# Binding a strand edge and its neighbouring helix

An exposed beta strand poses a problem of mixed chemistry. Its backbone offers hydrogen bonds that water already satisfies, while its side chains range from oily to charged. A binder has to replace that water and suit each side chain too. Here, a nanobody faces such a strand and an adjacent helix on the UPF0237 protein JOZ94_30920 from Hyphomicrobiales.

Target sequence: MKSPRSPRPTRNTDPGPQPAAHPAPLSGRAIVTIIGSDRVGIIAGIANVIAEANVNILDISQSVIREFFTMIMMVDLSAASISFEALADNLARKGTNLGVKVEIQREEIFKAMHRI

Starting nanobody: QVQLQESGGGLVQAGGSLRLSCAASGNTSSINAMGWYRQAPGKERELVASILYEIIKKYADSVKGRFTISRDNAKNTVYLQMNSLKPEDTAVYYCAANTRPNWRYSFRGGGEFDYWGQGTQVTVSS

Co-folded model of the target and the binder:
Amino acid sequence: MKSPRSPRPTRNTDPGPQPAAHPAPLSGRAIVTIIGSDRVGIIAGIANVIAEANVNILDISQSVIREFFTMIMMVDLSAASISFEALADNLARKGTNLGVKVEIQREEIFKAMHRI
Amino acid sequence: QVQLQESGGGLVQAGGSLRLSCAASGNTSSINAMGWYRQAPGKERELVASILYEIIKKYADSVKGRFTISRDNAKNTVYLQMNSLKPEDTAVYYCAANTRPNWRYSFRGGGEFDYWGQGTQVTVSS
């Protein structure tokens, strides 16, 4: 008999249903990509959006190419307090306010798109 | 170039507190990250805490909840507040900085730090 994993009433202890922004449950890792030319206020702003969502940053890589900087963050969504869609929207809005492009993709989608 | 000078070390009894300071001088606008490492006799140097862009903080598991890293931009100084000190915290503590335009940071591997201070001794007696 398969165990007890599924009978755990984890969802029943939540205050209500999660926003229906995405069909899959919020779990696993995601990749945040930032492309811009002025990094001082940008990184602080983006990191704050991630922290407010209770998302942990696992790794950061920064590269400077000509007049751009790029930053890639691996983040852990497992404890996120908002849906993936809400996080993606918050990041995109913060990016617009800061004058930079910010995207987030789930790790499995990222690997499928880049055949890795 | 960046120069780093630590201060605030000393002798303290177990359960006590110390605050380490690391003043940065030179081309401080190039600093991406600063951190604290420690090395006890006969042991490898280990990351204690780091702070990226003044806001993203990481701590070694052994110091979480007891140590706090912070940075004062006006003074170009990073601090390590050490509370509830244990004899196991006895070590030479080193300040480090990363100034590279291309860098990566992983909590497991520490950061890529290219400048180091001389170190300050912290001794915790039982």

All structures and outcomes here are computed, and none comes from an experiment. Numbering is sequential along each chain, with no antibody scheme, and residues belong to the binder unless marked as the target's. Each variant is built on and compared with the running best, and its swaps carry forward only if it takes over that role.

## The middle of CDR3 and nearby CDR2

N102R/W103I changes neighbours in the CDR3 loop. Asn102 hydrogen-bonds to the backbone of target Val64. Trp103 rests against target Ile60, Gln62 and Met71, pairing backbones with that glutamine. Predicted binding strength is far lower than for the starting design. No reliable pose emerges, though losing both a broad ring and a short hydrogen-bonding group plausibly unseats the loop.

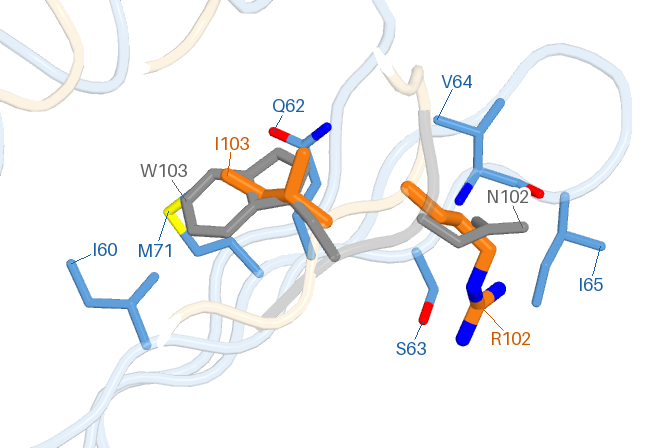
N102R/W103I overlaid on the earlier pose near target Ile60, Gln62, Val64 and Met71, with old side chains gray, new ones orange and target residues blue. The close-ups each come from a single predicted structure, whose polar contacts are dashed; the text follows the consensus of the predictions, so the two can differ.

I55W/W103R replaces the same tryptophan along with CDR2's Ile55, which touches Ala44 on the target helix. This form is predicted to grip much less tightly. Its placement is uncertain, but a charged arginine is probably a poor substitute for an indole ring beside nonpolar side chains.

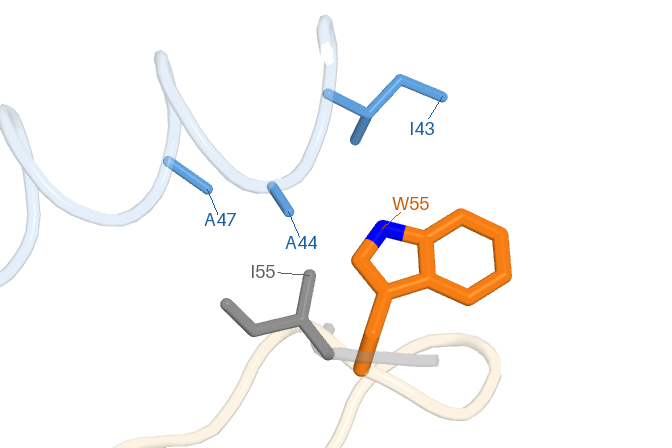
I55W beside target Ile43, Ala44 and Ala47.

## Along the target strand

In L52I/Y105W, the outgoing Leu52 only grazes target Ile60, while Tyr105 pairs with that residue backbone to backbone. Introduced into the running best, these swaps produce a predicted gain in binding, and both carry forward.

Trp105 keeps the backbone bond and adds packing against target Ile57 and Ile60, while Ile52 remains marginal. The pose shifts, moving Ile55 from target Ala44 to target Asn48. The larger ring probably helps by covering more nonpolar surface, although neither swap is tested alone.

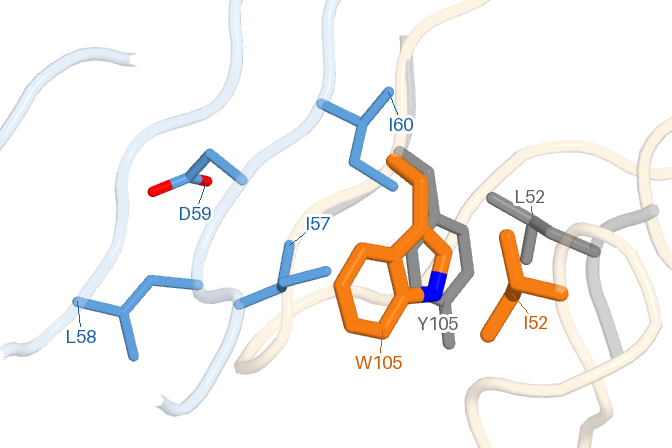
L52I/Y105W beside target Ile57, Leu58, Asp59 and Ile60.

P101R/F107L alters both ends of CDR3's contact stretch. Pro101 touches target Val64 and hydrogen-bonds through its backbone to target Gln62. Phe107 leans on target Leu58 and pairs with its backbone. The change is modelled as affinity-enhancing, and this variant becomes the running best.

Both new residues preserve those contacts, and Arg101 adds a salt bridge to target Asp38. Trp105 spreads onto target Leu58 and Asp59, while Asn32 loses a hydrogen bond to target Gln62. The charge pairing and broader packing may both contribute.

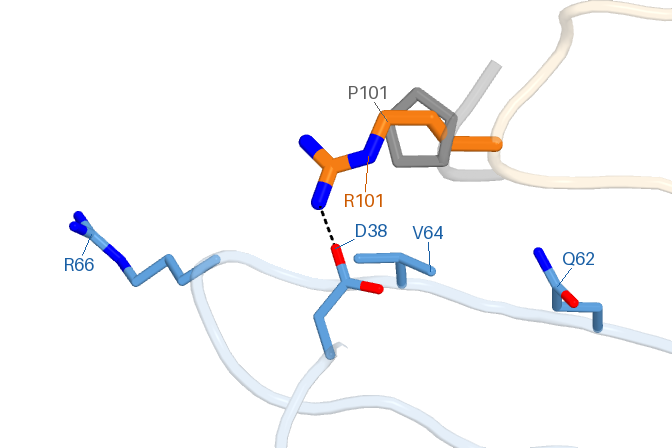
P101R among target Asp38, Gln62, Val64 and Arg66.

## Between helix and strand

Y53N/S106N replaces Tyr53, which lies against target Ile43 and hydrogen-bonds to target Gln62, and Ser106, now only brushing target Leu58 and Asp59. Computed binding strength is lower than for the running best.

Asn53 scarcely reaches the helix, and Asn106 presses on target Asp59. Arg104 gains a salt bridge to that aspartate, but Arg101 loses its own and Trp105 gives up its recent extra packing. The cost may lie in this rearrangement of CDR3.

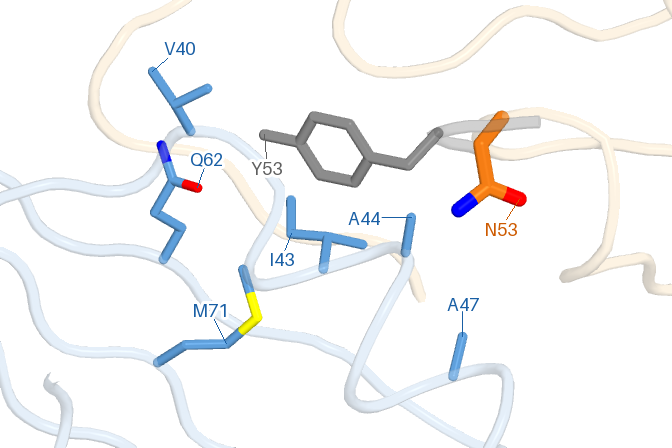
Y53N near target Ile43, Ala44 and Gln62.

I55Q/W103Y changes Ile55, currently against target Ala44 and Ala47, and the tryptophan spanning target Ile60, Gln62 and Met71. This form is expected to hold the target far less tightly.

Tyr103 retains the backbone bond and packing at target Gln62 but loses the two nonpolar partners, and Gln55 only skims the helix. This suggests that a smaller aromatic ring cannot cover the patch at position 103.

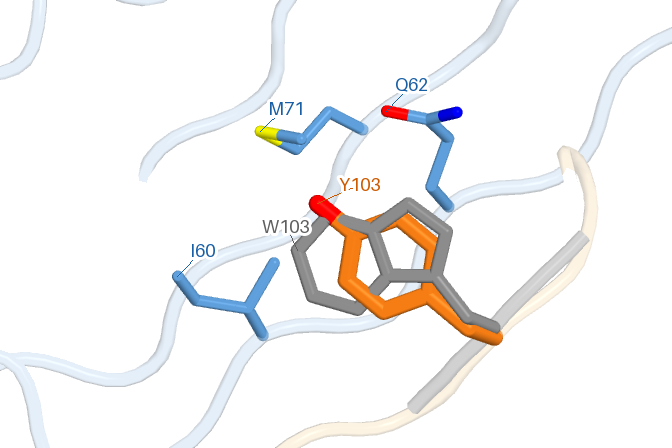
W103Y with target Ile60, Gln62 and Met71.

N102Y/W105L replaces the asparagine bonded to the backbone of target Val64 and the ring lying along target Ile57 through Ile60. Together, the swaps produce a large loss in predicted binding.

Leu105 keeps only the backbone bond, Tyr102 makes glancing contact, and neighbouring Arg101 loses its hold. Leucine probably covers too little surface, while tyrosine seems unable to reproduce the short amide's hydrogen bond.

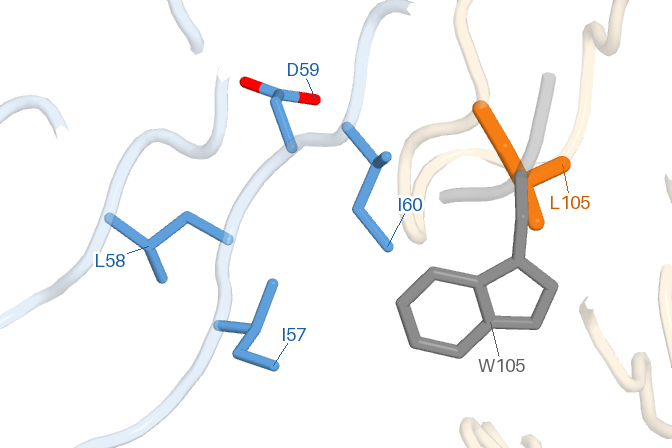
W105L along target Ile57 through Ile60.

S106D/L107F changes the serine lightly touching target Leu58 and Asp59, and restores phenylalanine where Leu107 meets target Leu58. The combination is predicted to reduce affinity.

Both positions keep their contacts, but Trp105 loses packing on target Ile57 and Leu58. That loss could matter, as could repulsion between Asp106 and target Asp59.

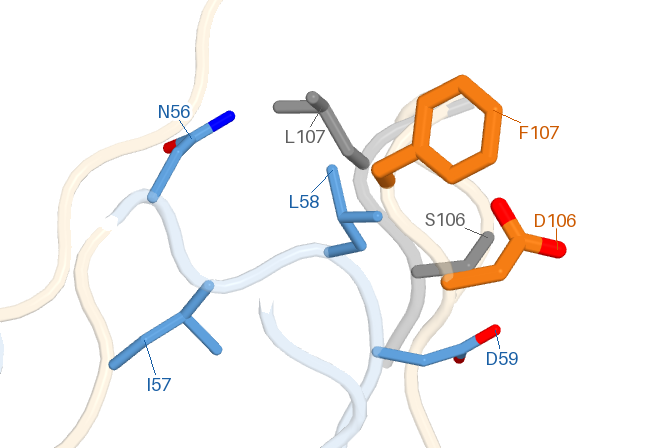
S106D/L107F beside target Leu58 and Asp59.

Y53R/R104K exchanges the tyrosine contacting target Ile43 and Gln62, and the arginine resting on target Ser61. Modelled binding strength falls below that of the running best.

Both replacements keep those contacts, and Arg53 forms a salt bridge with target Asp38. However, Arg101 loses its bridge to the same residue, and Ile55 and Trp105 shed some packing. The new charge pair appears merely to replace an existing one.

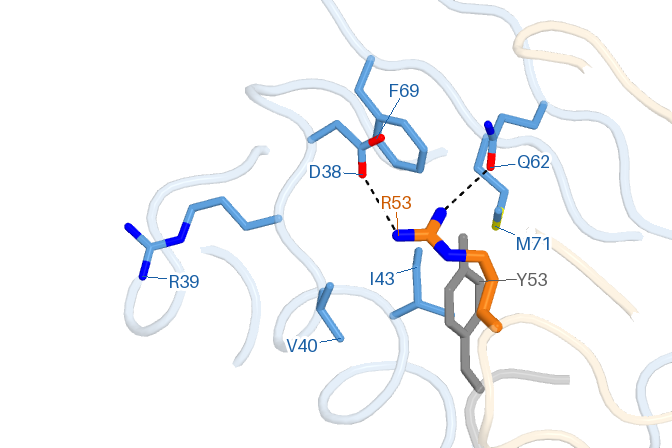
Y53R near target Asp38, Ile43 and Gln62.

Y53N/I55Q puts amides in place of Tyr53, on target Ile43 and Gln62, and Ile55, on target Ala44 and Ala47. This form is predicted to grip more tightly and becomes the running best.

Asn53 settles against target Ala44, and Gln55 hydrogen-bonds to that alanine's backbone. Ile56 also reaches target Ile60, and Ser106 bonds to target Asp59. Each swap appeared earlier in a losing pair, so either they work together or their earlier partners caused those losses.

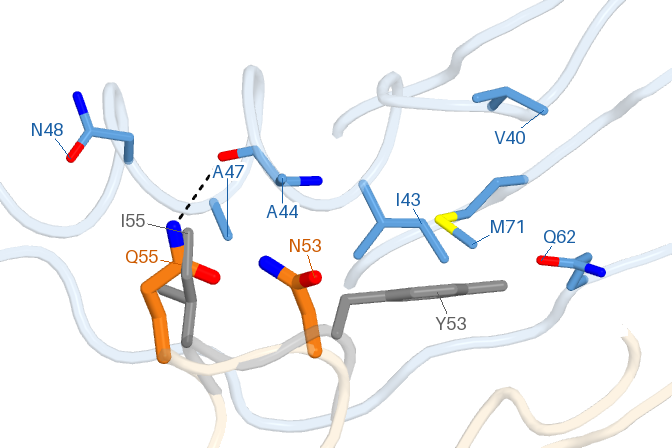
Y53N/I55Q by target Ile43, Ala44, Ala47 and Asn48.

N32Y/W103L changes CDR1's Asn32, now without a lasting contact, and Trp103, still against target Ile60, Gln62 and Met71. In the running best, the pair produces a steep loss in computed binding. There is no dependable pose to inspect, but the result fits the idea that position 103 needs tryptophan's shape as well as its nonpolar character.

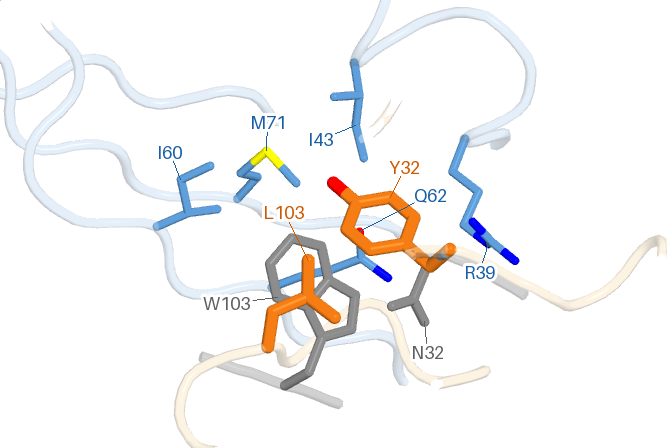
N32Y/W103L overlaid on the earlier pose near target Arg39, Ile60, Gln62 and Met71.

N53L/N102K replaces the asparagines that touch target Ala44 and bond to the backbone of target Val64, respectively. The change is modelled as strongly affinity-reducing.

In a shifted pose, Leu53 finds target Ile43 and Met71, but Lys102 only brushes the strand, and the recent gains at Ile56 and Ser106 disappear. The new nonpolar packing apparently cannot repay the lost hydrogen bonds.

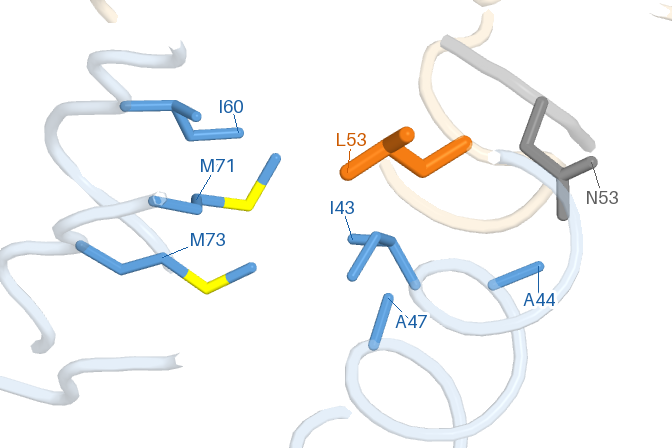
N53L near target Ile43, Ala44 and Met71.

## Around target Leu58 and Asp59

K58S/S106N changes Lys58, which now has no stable partner, and Ser106, hydrogen-bonded to target Asp59. Predicted binding is weaker than for the running best.

Ser58 is likewise unengaged, Asn106 touches the aspartate without the bond, and Trp103 loses a hydrogen bond to target Gln62. Serine's compact hydroxyl probably fits here better than an amide.

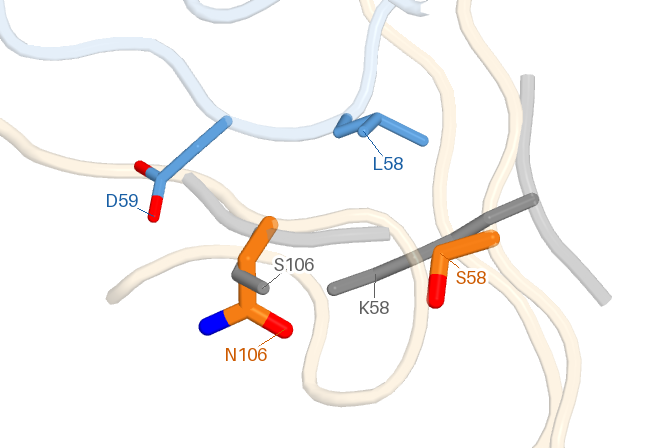
K58S/S106N with target Leu58 and Asp59.

S29K/L107Y replaces Ser29, which makes no persistent contact, and Leu107, which sits against target Leu58. This form is expected to grip far less tightly.

Lys29 finds no steady partner, and Tyr107 keeps leucine's packing and backbone bond, so the local contacts do not explain the drop. The effect may be indirect, since Ile56, Trp103 and Trp105 all lose some nonpolar packing.

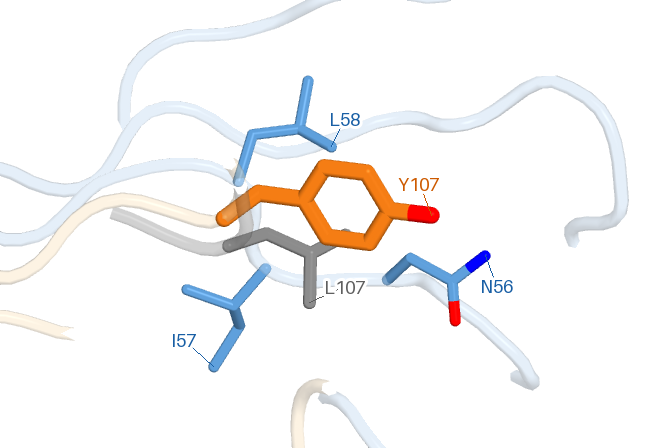
L107Y beside target Asn56, Ile57 and Leu58.

S106N/R108E alters the serine bonded to target Asp59 and Arg108, which has no consistent contact. These swaps produce a large predicted loss in binding.

Asn106 again touches without bonding, and Glu108 stays unengaged. Trp103 trades target Met71 for target Ile43, while Ile56 and Trp105 lose packing. Reversing a charge in a loop near target Asp59 may add a penalty, though no direct contact shows it.

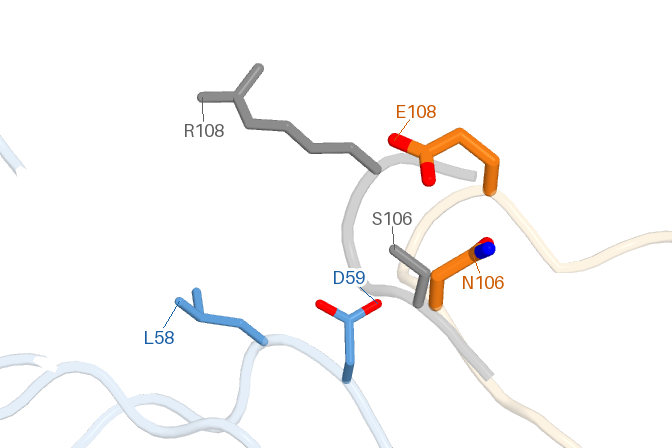
S106N/R108E with target Leu58 and Asp59.

## The helix face and the strand's centre

Q55N/R104V shortens Gln55, bonded to the backbone of target Ala44, and Arg104, lying on target Ser61. The change is computed to be affinity-reducing.

Asn55 instead bonds to target Asn48 and touches target Ala51, while Val104 keeps the serine contact. Ile56, Trp103 and Trp105 lose some packing, suggesting that the new helix contacts come with a poorer fit along the strand.

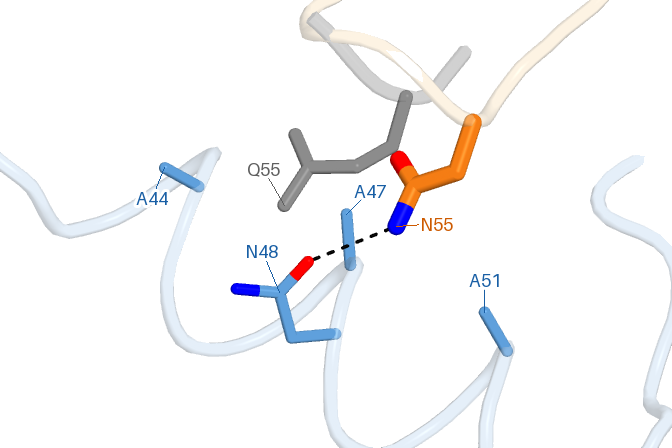
Q55N by target Ala44, Ala47, Asn48 and Ala51.

S30W/W105K changes Ser30, which lacks a steady partner, and Trp105, which covers target Ile57 through Ile60. Predicted binding strength is far below that of the running best. No trustworthy pose results, but a flexible, charged lysine is unlikely to replace the ring's broad packing.

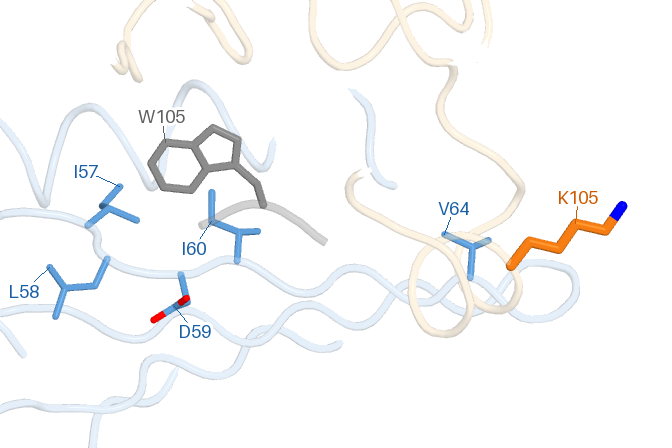
W105K overlaid on the earlier pose along target Ile57 through Ile60.

W103S/R104T puts small hydroxyl-bearing residues in place of Trp103, on target Ile60, Gln62 and Met71, and Arg104, on target Ser61. This form is predicted to grip much less tightly. Its pose is unresolved, but serine would presumably leave most of tryptophan's patch uncovered.

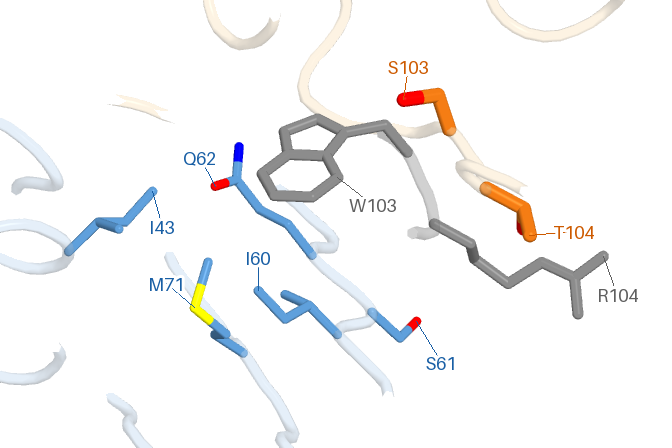
W103S/R104T overlaid on the earlier pose near target Ile60, Ser61, Gln62 and Met71.

## The whole interface

The overall best carries L52I/Y53N/I55Q/P101R/Y105W/F107L. It is predicted to bind far better than the starting nanobody, with moderate confidence in the modelled interface.

Final sequence: QVQLQESGGGLVQAGGSLRLSCAASGNTSSINAMGWYRQAPGKERELVASIINEQIKKYADSVKGRFTISRDNAKNTVYLQMNSLKPEDTAVYYCAANTRRNWRWSLRGGGEFDYWGQGTQVTVSS

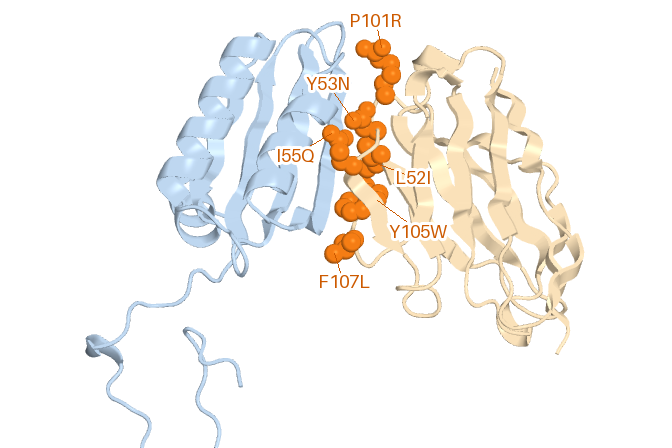
The final complex, with the target pale blue, the binder pale orange and side chains that differ from the start as orange spheres.

The predictions favor a CDR3 that pairs its backbone with target Leu58, Ile60 and Gln62 and covers the nearby nonpolar surface with tryptophans at 103 and 105. Around them, they favor short hydrogen-bonding side chains: Asn102 for the backbone of target Val64, and Ser106 for target Asp59. Arginines at 101 and 104 and leucine at 107 complete the loop. On the helix side, the preferred combination is Asn53 with Gln55 at target Ala44, beside a nonpolar Ile56 that spans helix and strand.

Because the swaps come in pairs, these individual preferences remain inferences. The clearest thing to avoid is replacing Trp103, Trp105 or Asn102, since every variant that does so is predicted to bind far worse. The predictions also lean against a larger or acidic residue at 106, an aromatic ring at 107, a negative charge at 108, and new contacts that come at the expense of the tryptophans' packing.